Client: The target is a DUF5071 domain-containing protein from Archangium: MTDPLETLLPRHKTDLDNAHRVVERGYPAVAPLLPQLLEWVKDGNWPVAHILAPFLASIGSPIVPHVRDILRGDDDLWKYYVVARIVRMMPRATAEALRPELTRIASDPTSGEEVEAIDDLAAEILRQWEEPA

The starting design is a 65-residue minibinder: SNYSPRELLRLFLSIMLYIVERKLRIAKKKKRKNPGGEDADEIDEEIEELEEAEEILQYLLSQFQ

A model of the two together, with the target as the first chain:
Amino acid sequence: MTDPLETLLPRHKTDLDNAHRVVERGYPAVAPLLPQLLEWVKDGNWPVAHILAPFLASIGSPIVPHVRDILRGDDDLWKYYVVARIVRMMPRATAEALRPELTRIASDPTSGEEVEAIDDLAAEILRQWEEPA
Amino acid sequence: SNYSPRELLRLFLSIMLYIVERKLRIAKKKKRKNPGGEDADEIDEEIEELEEAEEILQYLLSQFQ
């Protein structure tokens, strides 16, 4: 038996039960919820973000357009946690689609990205990709 | 709910590590950009404390592997 999709969304930052129900239902079933699930990663200190982020990182290419939109936006804390908790944890093959965004942040950060040290994080990820296995 | 005490502890340690990692990255960048600045001693102390916390948190999390 499955709950309607919208009832799976966390109701608050410590709603670990709903966060786990999202993960259990899995992708592609929760595909319509992806933008809303990414909103719960805006503050990576939230307990629900800790449950959801590894799941979102595991989805593969369908998450990439949503992540790209965030990285091109203007919410720098959201960008930091999306890079730290999702992009860094993606399979390398998936994350390669975001190389242009990581390269831009590393080389030409906005002032907000610089204050949040997202440029340093992006550069670290790009450097690790170039290191021998 | 369904979380054991061990699972809750792992969750807490993981959240703390992400907080420490972010703060350390920002502090190290501040030091790099202004090494002789007015707050240099405070930034150095903060970095030392965060590095100790990071080491402890990483050790504790490794026990859940």

How does it sit?

Consultant: Its opening loop lies against target Leu16, Asp17 and His20. Its first helix runs past target His50, Tyr80 and Tyr81 to an acidic stretch from Glu114 to Glu124. All structures and outcomes here are computed, so they are plausible estimates rather than measurements.

Client: Call the best binder so far the template. The first candidate is p.Leu11Met/p.Arg32Trp. Binder Leu11 rests against target His50, and binder Arg32 forms a salt bridge with target Asp120.

Consultant: That is a large predicted loss. No reliable pose emerges. Losing the charge pair may matter, but the changes cannot be judged separately.

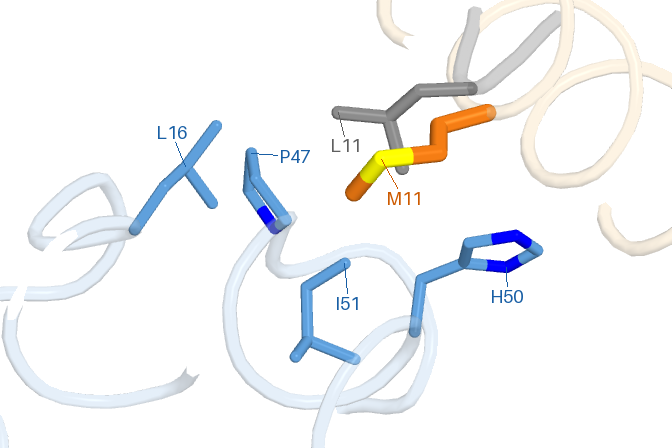
The p.Leu11Met change is overlaid on the earlier pose near target His50, with the old side chain gray, the new orange and target residues blue. Throughout, dashed lines are the polar contacts of just the one model drawn; the text goes by what most predictions agree on, which may be fewer bonds.

Client: What about p.Lys29Leu? The lysine pairs with target Asp119, hydrogen-bonds to the Glu114 backbone and touches Ala117 and Asp120.

Consultant: It is predicted to diminish binding sharply, leaving the placement uncertain. Leucine offers neither charge nor a side-chain hydrogen bond, which this acidic patch probably favors.

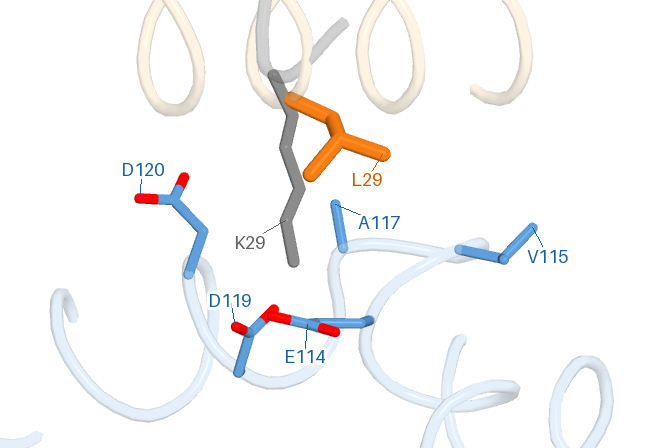
Here p.Lys29Leu appears beside target Glu114, Asp119 and Asp120.

Client: And p.Leu11Phe/p.Lys29Tyr, replacing the residues against target His50 and Asp119?

Consultant: It underperforms in silico. The phenylalanine touches target Leu16, His50 and Ile51, while the tyrosine lies against target Glu114 and Val115 without a salt bridge. Binder Arg22 also leaves target Tyr80 and Tyr81. The new packing apparently fails to compensate.

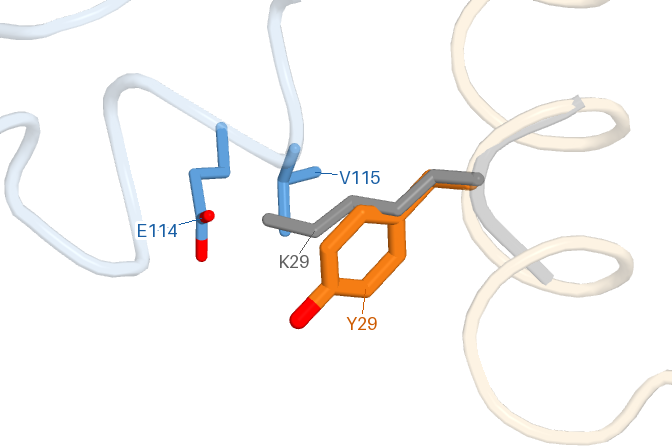
Target Glu114 and Val115 accompany p.Lys29Tyr, with the old binder overlaid on the new pose.

Client: Binder Arg22 lies against target Leu77, Tyr80 and Tyr81 and pairs with Glu116. What does p.Arg22Asp do?

Consultant: It is expected to hurt badly, and no dependable pose remains. Aspartate is probably too short to cover the rings, and would bring negative charge near target Glu116.

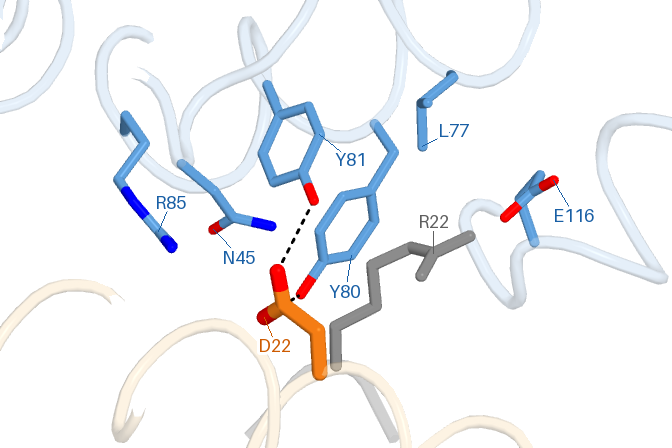
The p.Arg22Asp change is shown with target Tyr80, Tyr81 and Glu116.

Client: Take p.Arg25Leu/p.Lys33Ser. The arginine touches target Ala117 and Leu121 and pairs with Glu124, though near the target's positive Arg88. The lysine pairs with target Glu114.

Consultant: A large predicted loss follows, with the complex unresolved. Removing the salt bridges may outweigh any relief from repulsion.

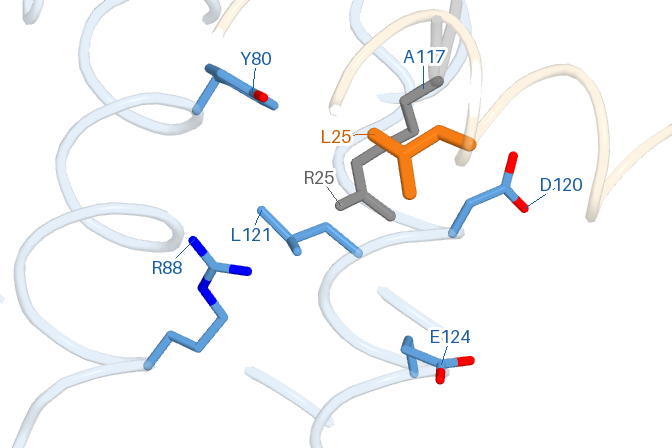
Target Arg88, Leu121 and Glu124 are drawn around p.Arg25Leu.

Client: How about p.Glu21Leu/p.Lys33Arg? The original residues pair with target Arg88 and Glu114, respectively.

Consultant: This is predicted to diminish binding. The new arginine keeps the bridge to target Glu114, while the leucine only grazes target Tyr80. The lost pairing with target Arg88 is the likelier cause, though it is not isolated.

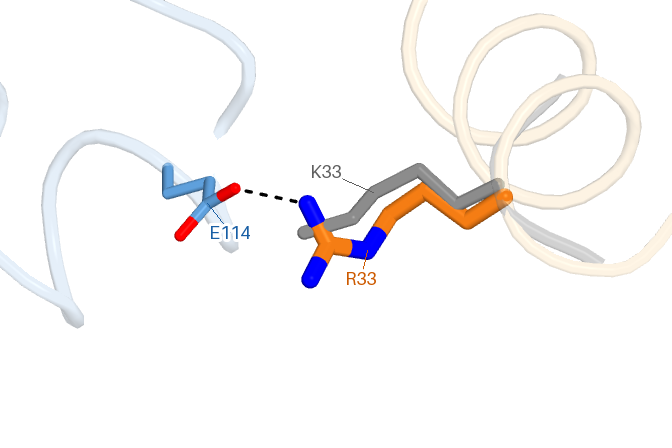
Here p.Lys33Arg appears beside target Glu114.

Client: In p.Arg22Met/p.Ile26Glu, both original residues contact target Glu116, the arginine through its charge and the isoleucine through packing. What happens?

Consultant: The candidate underperforms severely in silico and has no trustworthy pose. Removing a positive charge while adding a negative one plausibly suits that glutamate poorly.

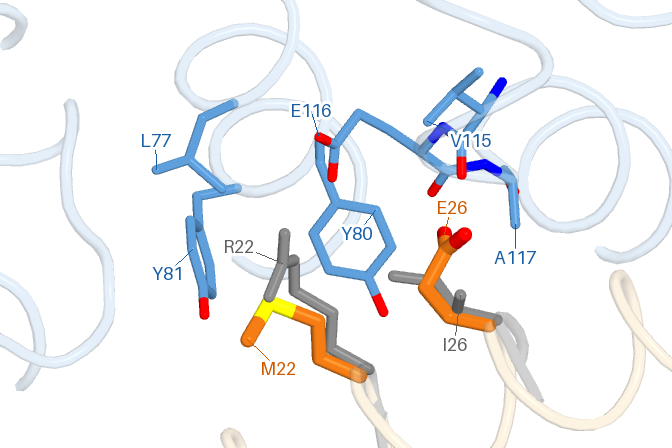
The p.Arg22Met/p.Ile26Glu candidate is overlaid on the earlier pose near target Tyr80, Tyr81 and Glu116.

Client: And p.Arg22Tyr, putting a ring where arginine meets the target's tyrosines?

Consultant: The predicted loss is large, with no clear placement. Aromatic bulk seemingly cannot replace arginine's combination of reach and charge.

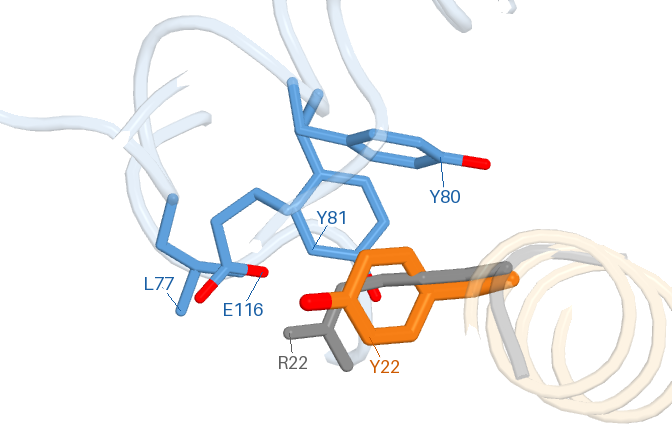
The p.Arg22Tyr candidate is overlaid on the earlier pose beside target Leu77, Tyr80, Tyr81 and Glu116.

Client: What about p.Arg32His, at the salt bridge to target Asp120?

Consultant: It is expected to hurt greatly, and the pose becomes unreliable. Histidine is shorter and mostly neutral, so it probably cannot sustain that bridge.

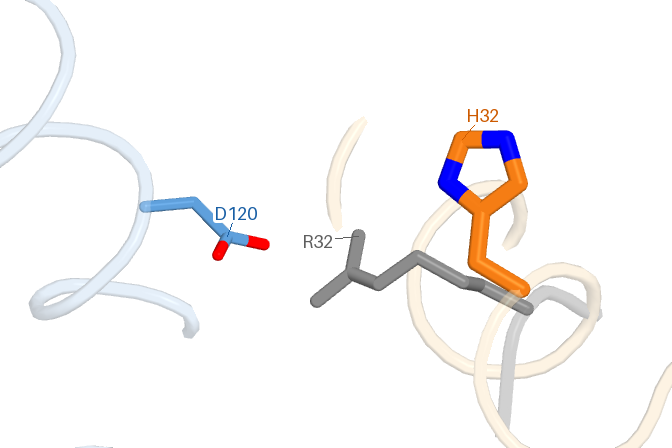
Target Asp120 is drawn with p.Arg32His.

Client: Binder Leu17, on the first helix, makes no consistent target contact. How does p.Leu17Tyr fare?

Consultant: It is predicted to boost binding and becomes the template. The tyrosine makes no consistent contact either. Elsewhere, binder Tyr3 trades its hydrogen bond to target His20 for bonds to target Asp17 and the Leu16 and Asp17 backbone. The effect may be indirect, as local contacts do not explain it.

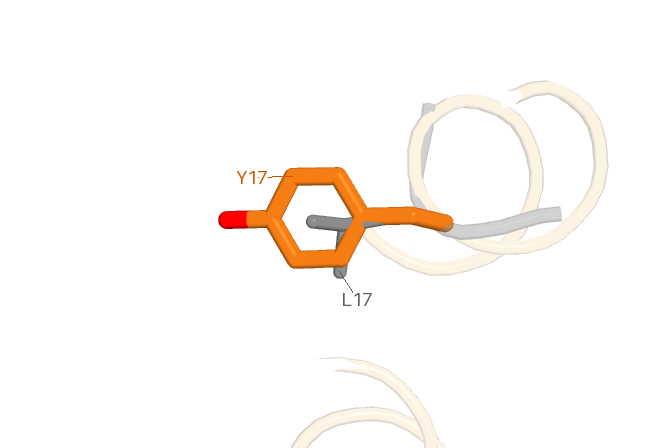
The p.Leu17Tyr change has no target residue near enough to draw.

Client: On that template, consider p.Ile15Phe/p.Arg32Asp. The isoleucine nestles against target Asn45, Pro47 and His50, and the arginine pairs with target Asp120.

Consultant: That brings a steep predicted loss. The phenylalanine touches target Trp46 instead, the aspartate finds no lasting partner, and binder Tyr18 loses contact with target His50. Poor ring fit and charge reversal could both contribute.

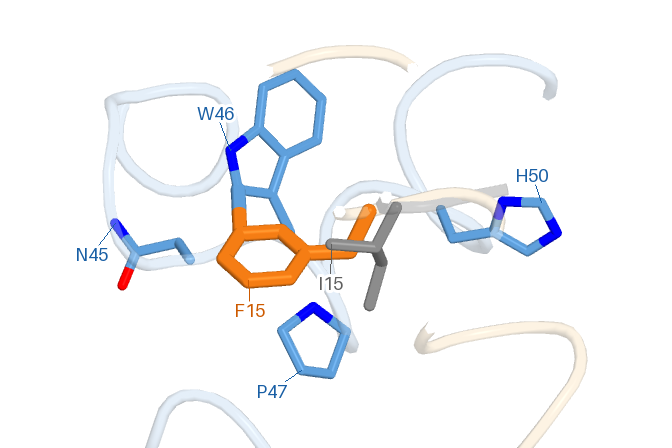
Here p.Ile15Phe appears with target Asn45, Trp46, Pro47 and His50.

Client: And p.Ile19Phe/p.Arg22Leu? The isoleucine touches target Asn45, while the arginine spans the target's tyrosines and Glu116.

Consultant: It is predicted to diminish binding greatly, without a credible pose. Losing the arginine could suffice, so the phenylalanine's effect is unknown.

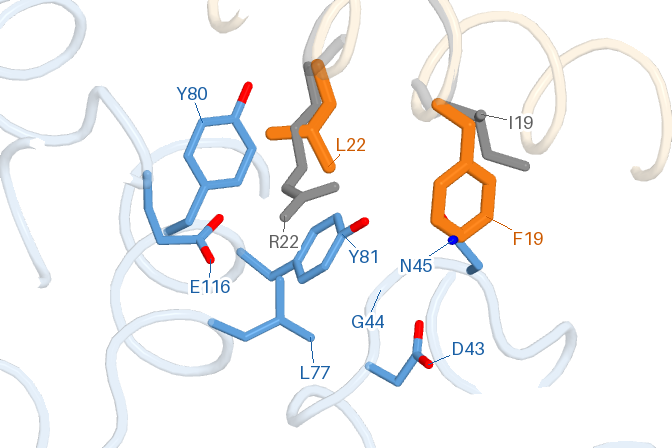
The p.Ile19Phe/p.Arg22Leu candidate is overlaid on the earlier pose near target Asn45, Tyr80 and Glu116.

Client: What does p.Arg22Asp do on this template, where the arginine still pairs with target Glu116?

Consultant: Again it underperforms badly in silico, with no settled placement. The same mismatch of length and charge presumably applies.

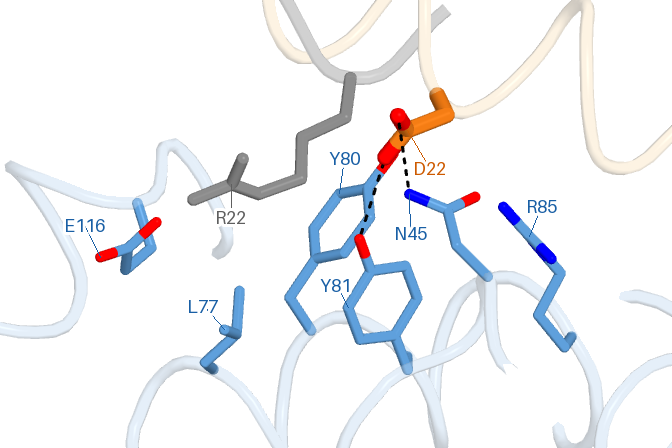
Target Tyr80, Tyr81 and Glu116 are shown around p.Arg22Asp.

Client: Binder Glu54, on the second helix, has no regular target partner. What about p.Glu54Gln?

Consultant: Predicted binding is essentially unchanged, so the template stays. Glutamine also lacks a partner, which probably explains the indifference despite some contact shifts elsewhere.

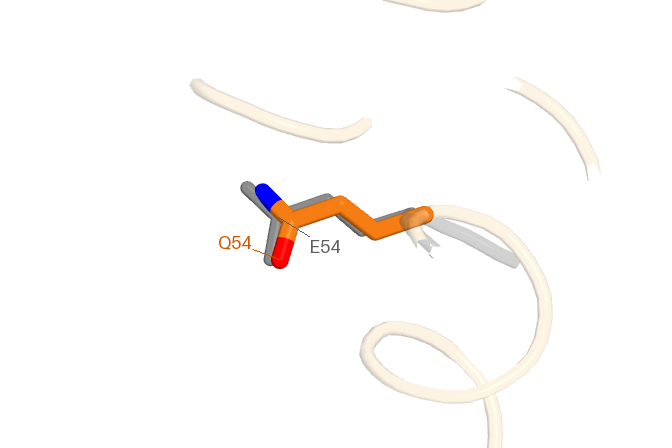
The p.Glu54Gln change is shown with no target residue in drawing range.

Client: How does p.Glu21Lys fare, replacing the partner of target Arg88?

Consultant: It is expected to hurt severely, and no convincing pose results. Lysine likely turns an attraction into a repulsion.

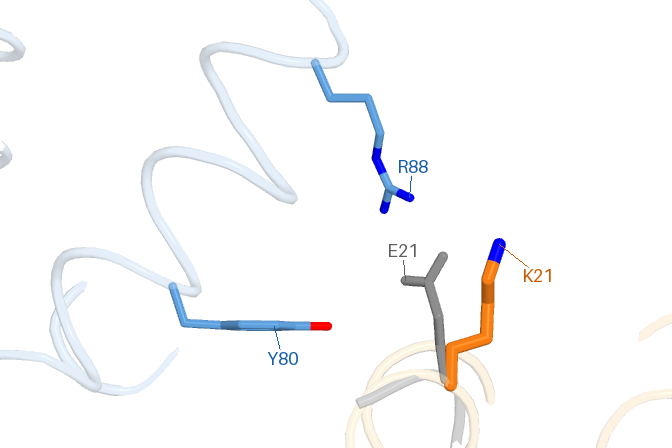
The p.Glu21Lys candidate is overlaid on the earlier pose beside target Tyr80 and Arg88.

Client: Consider p.Tyr3Phe/p.Tyr18Ser. Binder Tyr3 touches target Leu16 and His20 and hydrogen-bonds to Asp17 and nearby backbone. Binder Tyr18 lies against target His50 and Arg85.

Consultant: This candidate outperforms the template in silico, and both changes carry forward. The phenylalanine rests against target Leu16, Asp17 and His20 without those hydrogen bonds, while the serine forms one to target Asn45. A plain ring may suffice in the loop, and a small polar residue may fit the helix site better, but neither earns the credit alone.

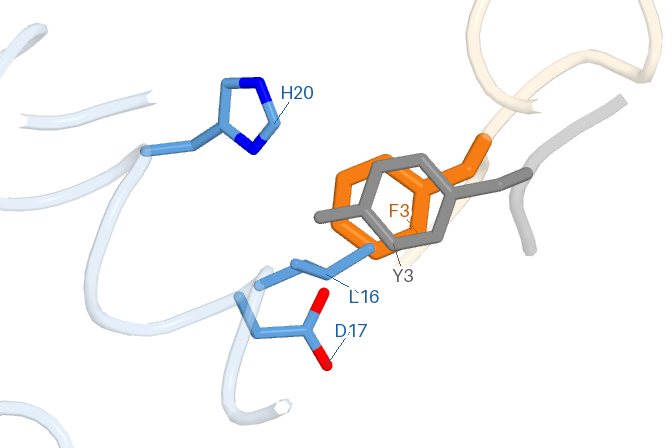
Here p.Tyr3Phe appears with target Leu16, Asp17 and His20.

Client: And p.Ser1Lys/p.Arg22Val? The serine now just brushes target Asp17, and the arginine contacts target Tyr80, Tyr81 and Glu116.

Consultant: The predicted loss is large, and the binder cannot be placed reliably. Short, uncharged valine probably forfeits the arginine's contacts, though the lysine could also contribute.

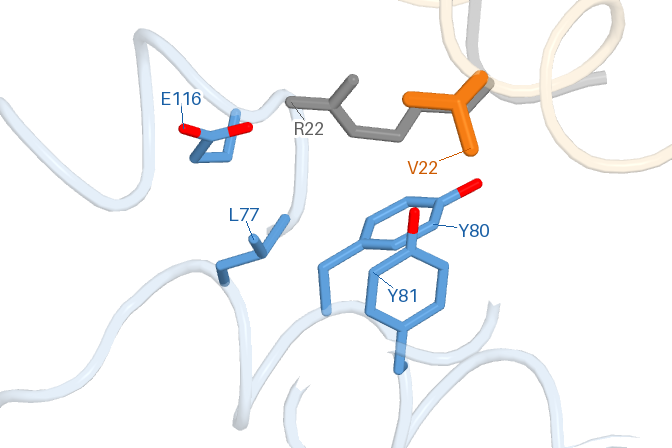
Target Leu77, Tyr80, Tyr81 and Glu116 are drawn with p.Arg22Val.

Client: Which design comes out best overall?

Consultant: It is p.Tyr3Phe/p.Leu17Tyr/p.Tyr18Ser, a large predicted gain over the start with a confidently modelled interface: SNFSPRELLRLFLSIMYSIVERKLRIAKKKKRKNPGGEDADEIDEEIEELEEAEEILQYLLSQFQ

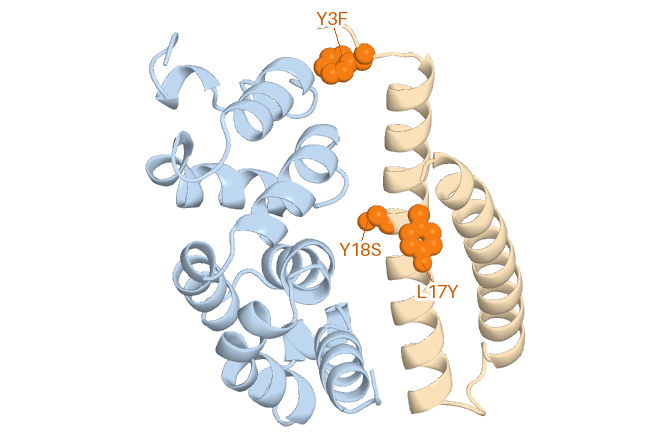
The whole final complex shows the target in pale blue, the binder in pale orange and the changed side chains as orange spheres.

Client: So what does this target want from a binder?

Consultant: The predictions favor a helix of long side chains matched to the target's charges. Binder Arg22 has the most support, covering target Tyr80 and Tyr81 while pairing with Glu116. Single changes also support binder Lys29, Arg32 and Glu21, opposite target Asp119, Asp120 and Arg88, respectively. Binder Arg25 and Lys33 pair with target Glu124 and Glu114, though their evidence comes only from combined changes.

Toward the other end, the favored binder sets nonpolar Phe3, Leu11, Ile15 and Ile19 against the surface around target Leu16, Asn45 and His50. Its polar Glu7, Ser14 and Ser18 supply hydrogen bonds, and its Tyr17 is favored without steady contact. The predictions argue against neutralizing or reversing the paired charges, or trading them for hydrophobic or aromatic bulk.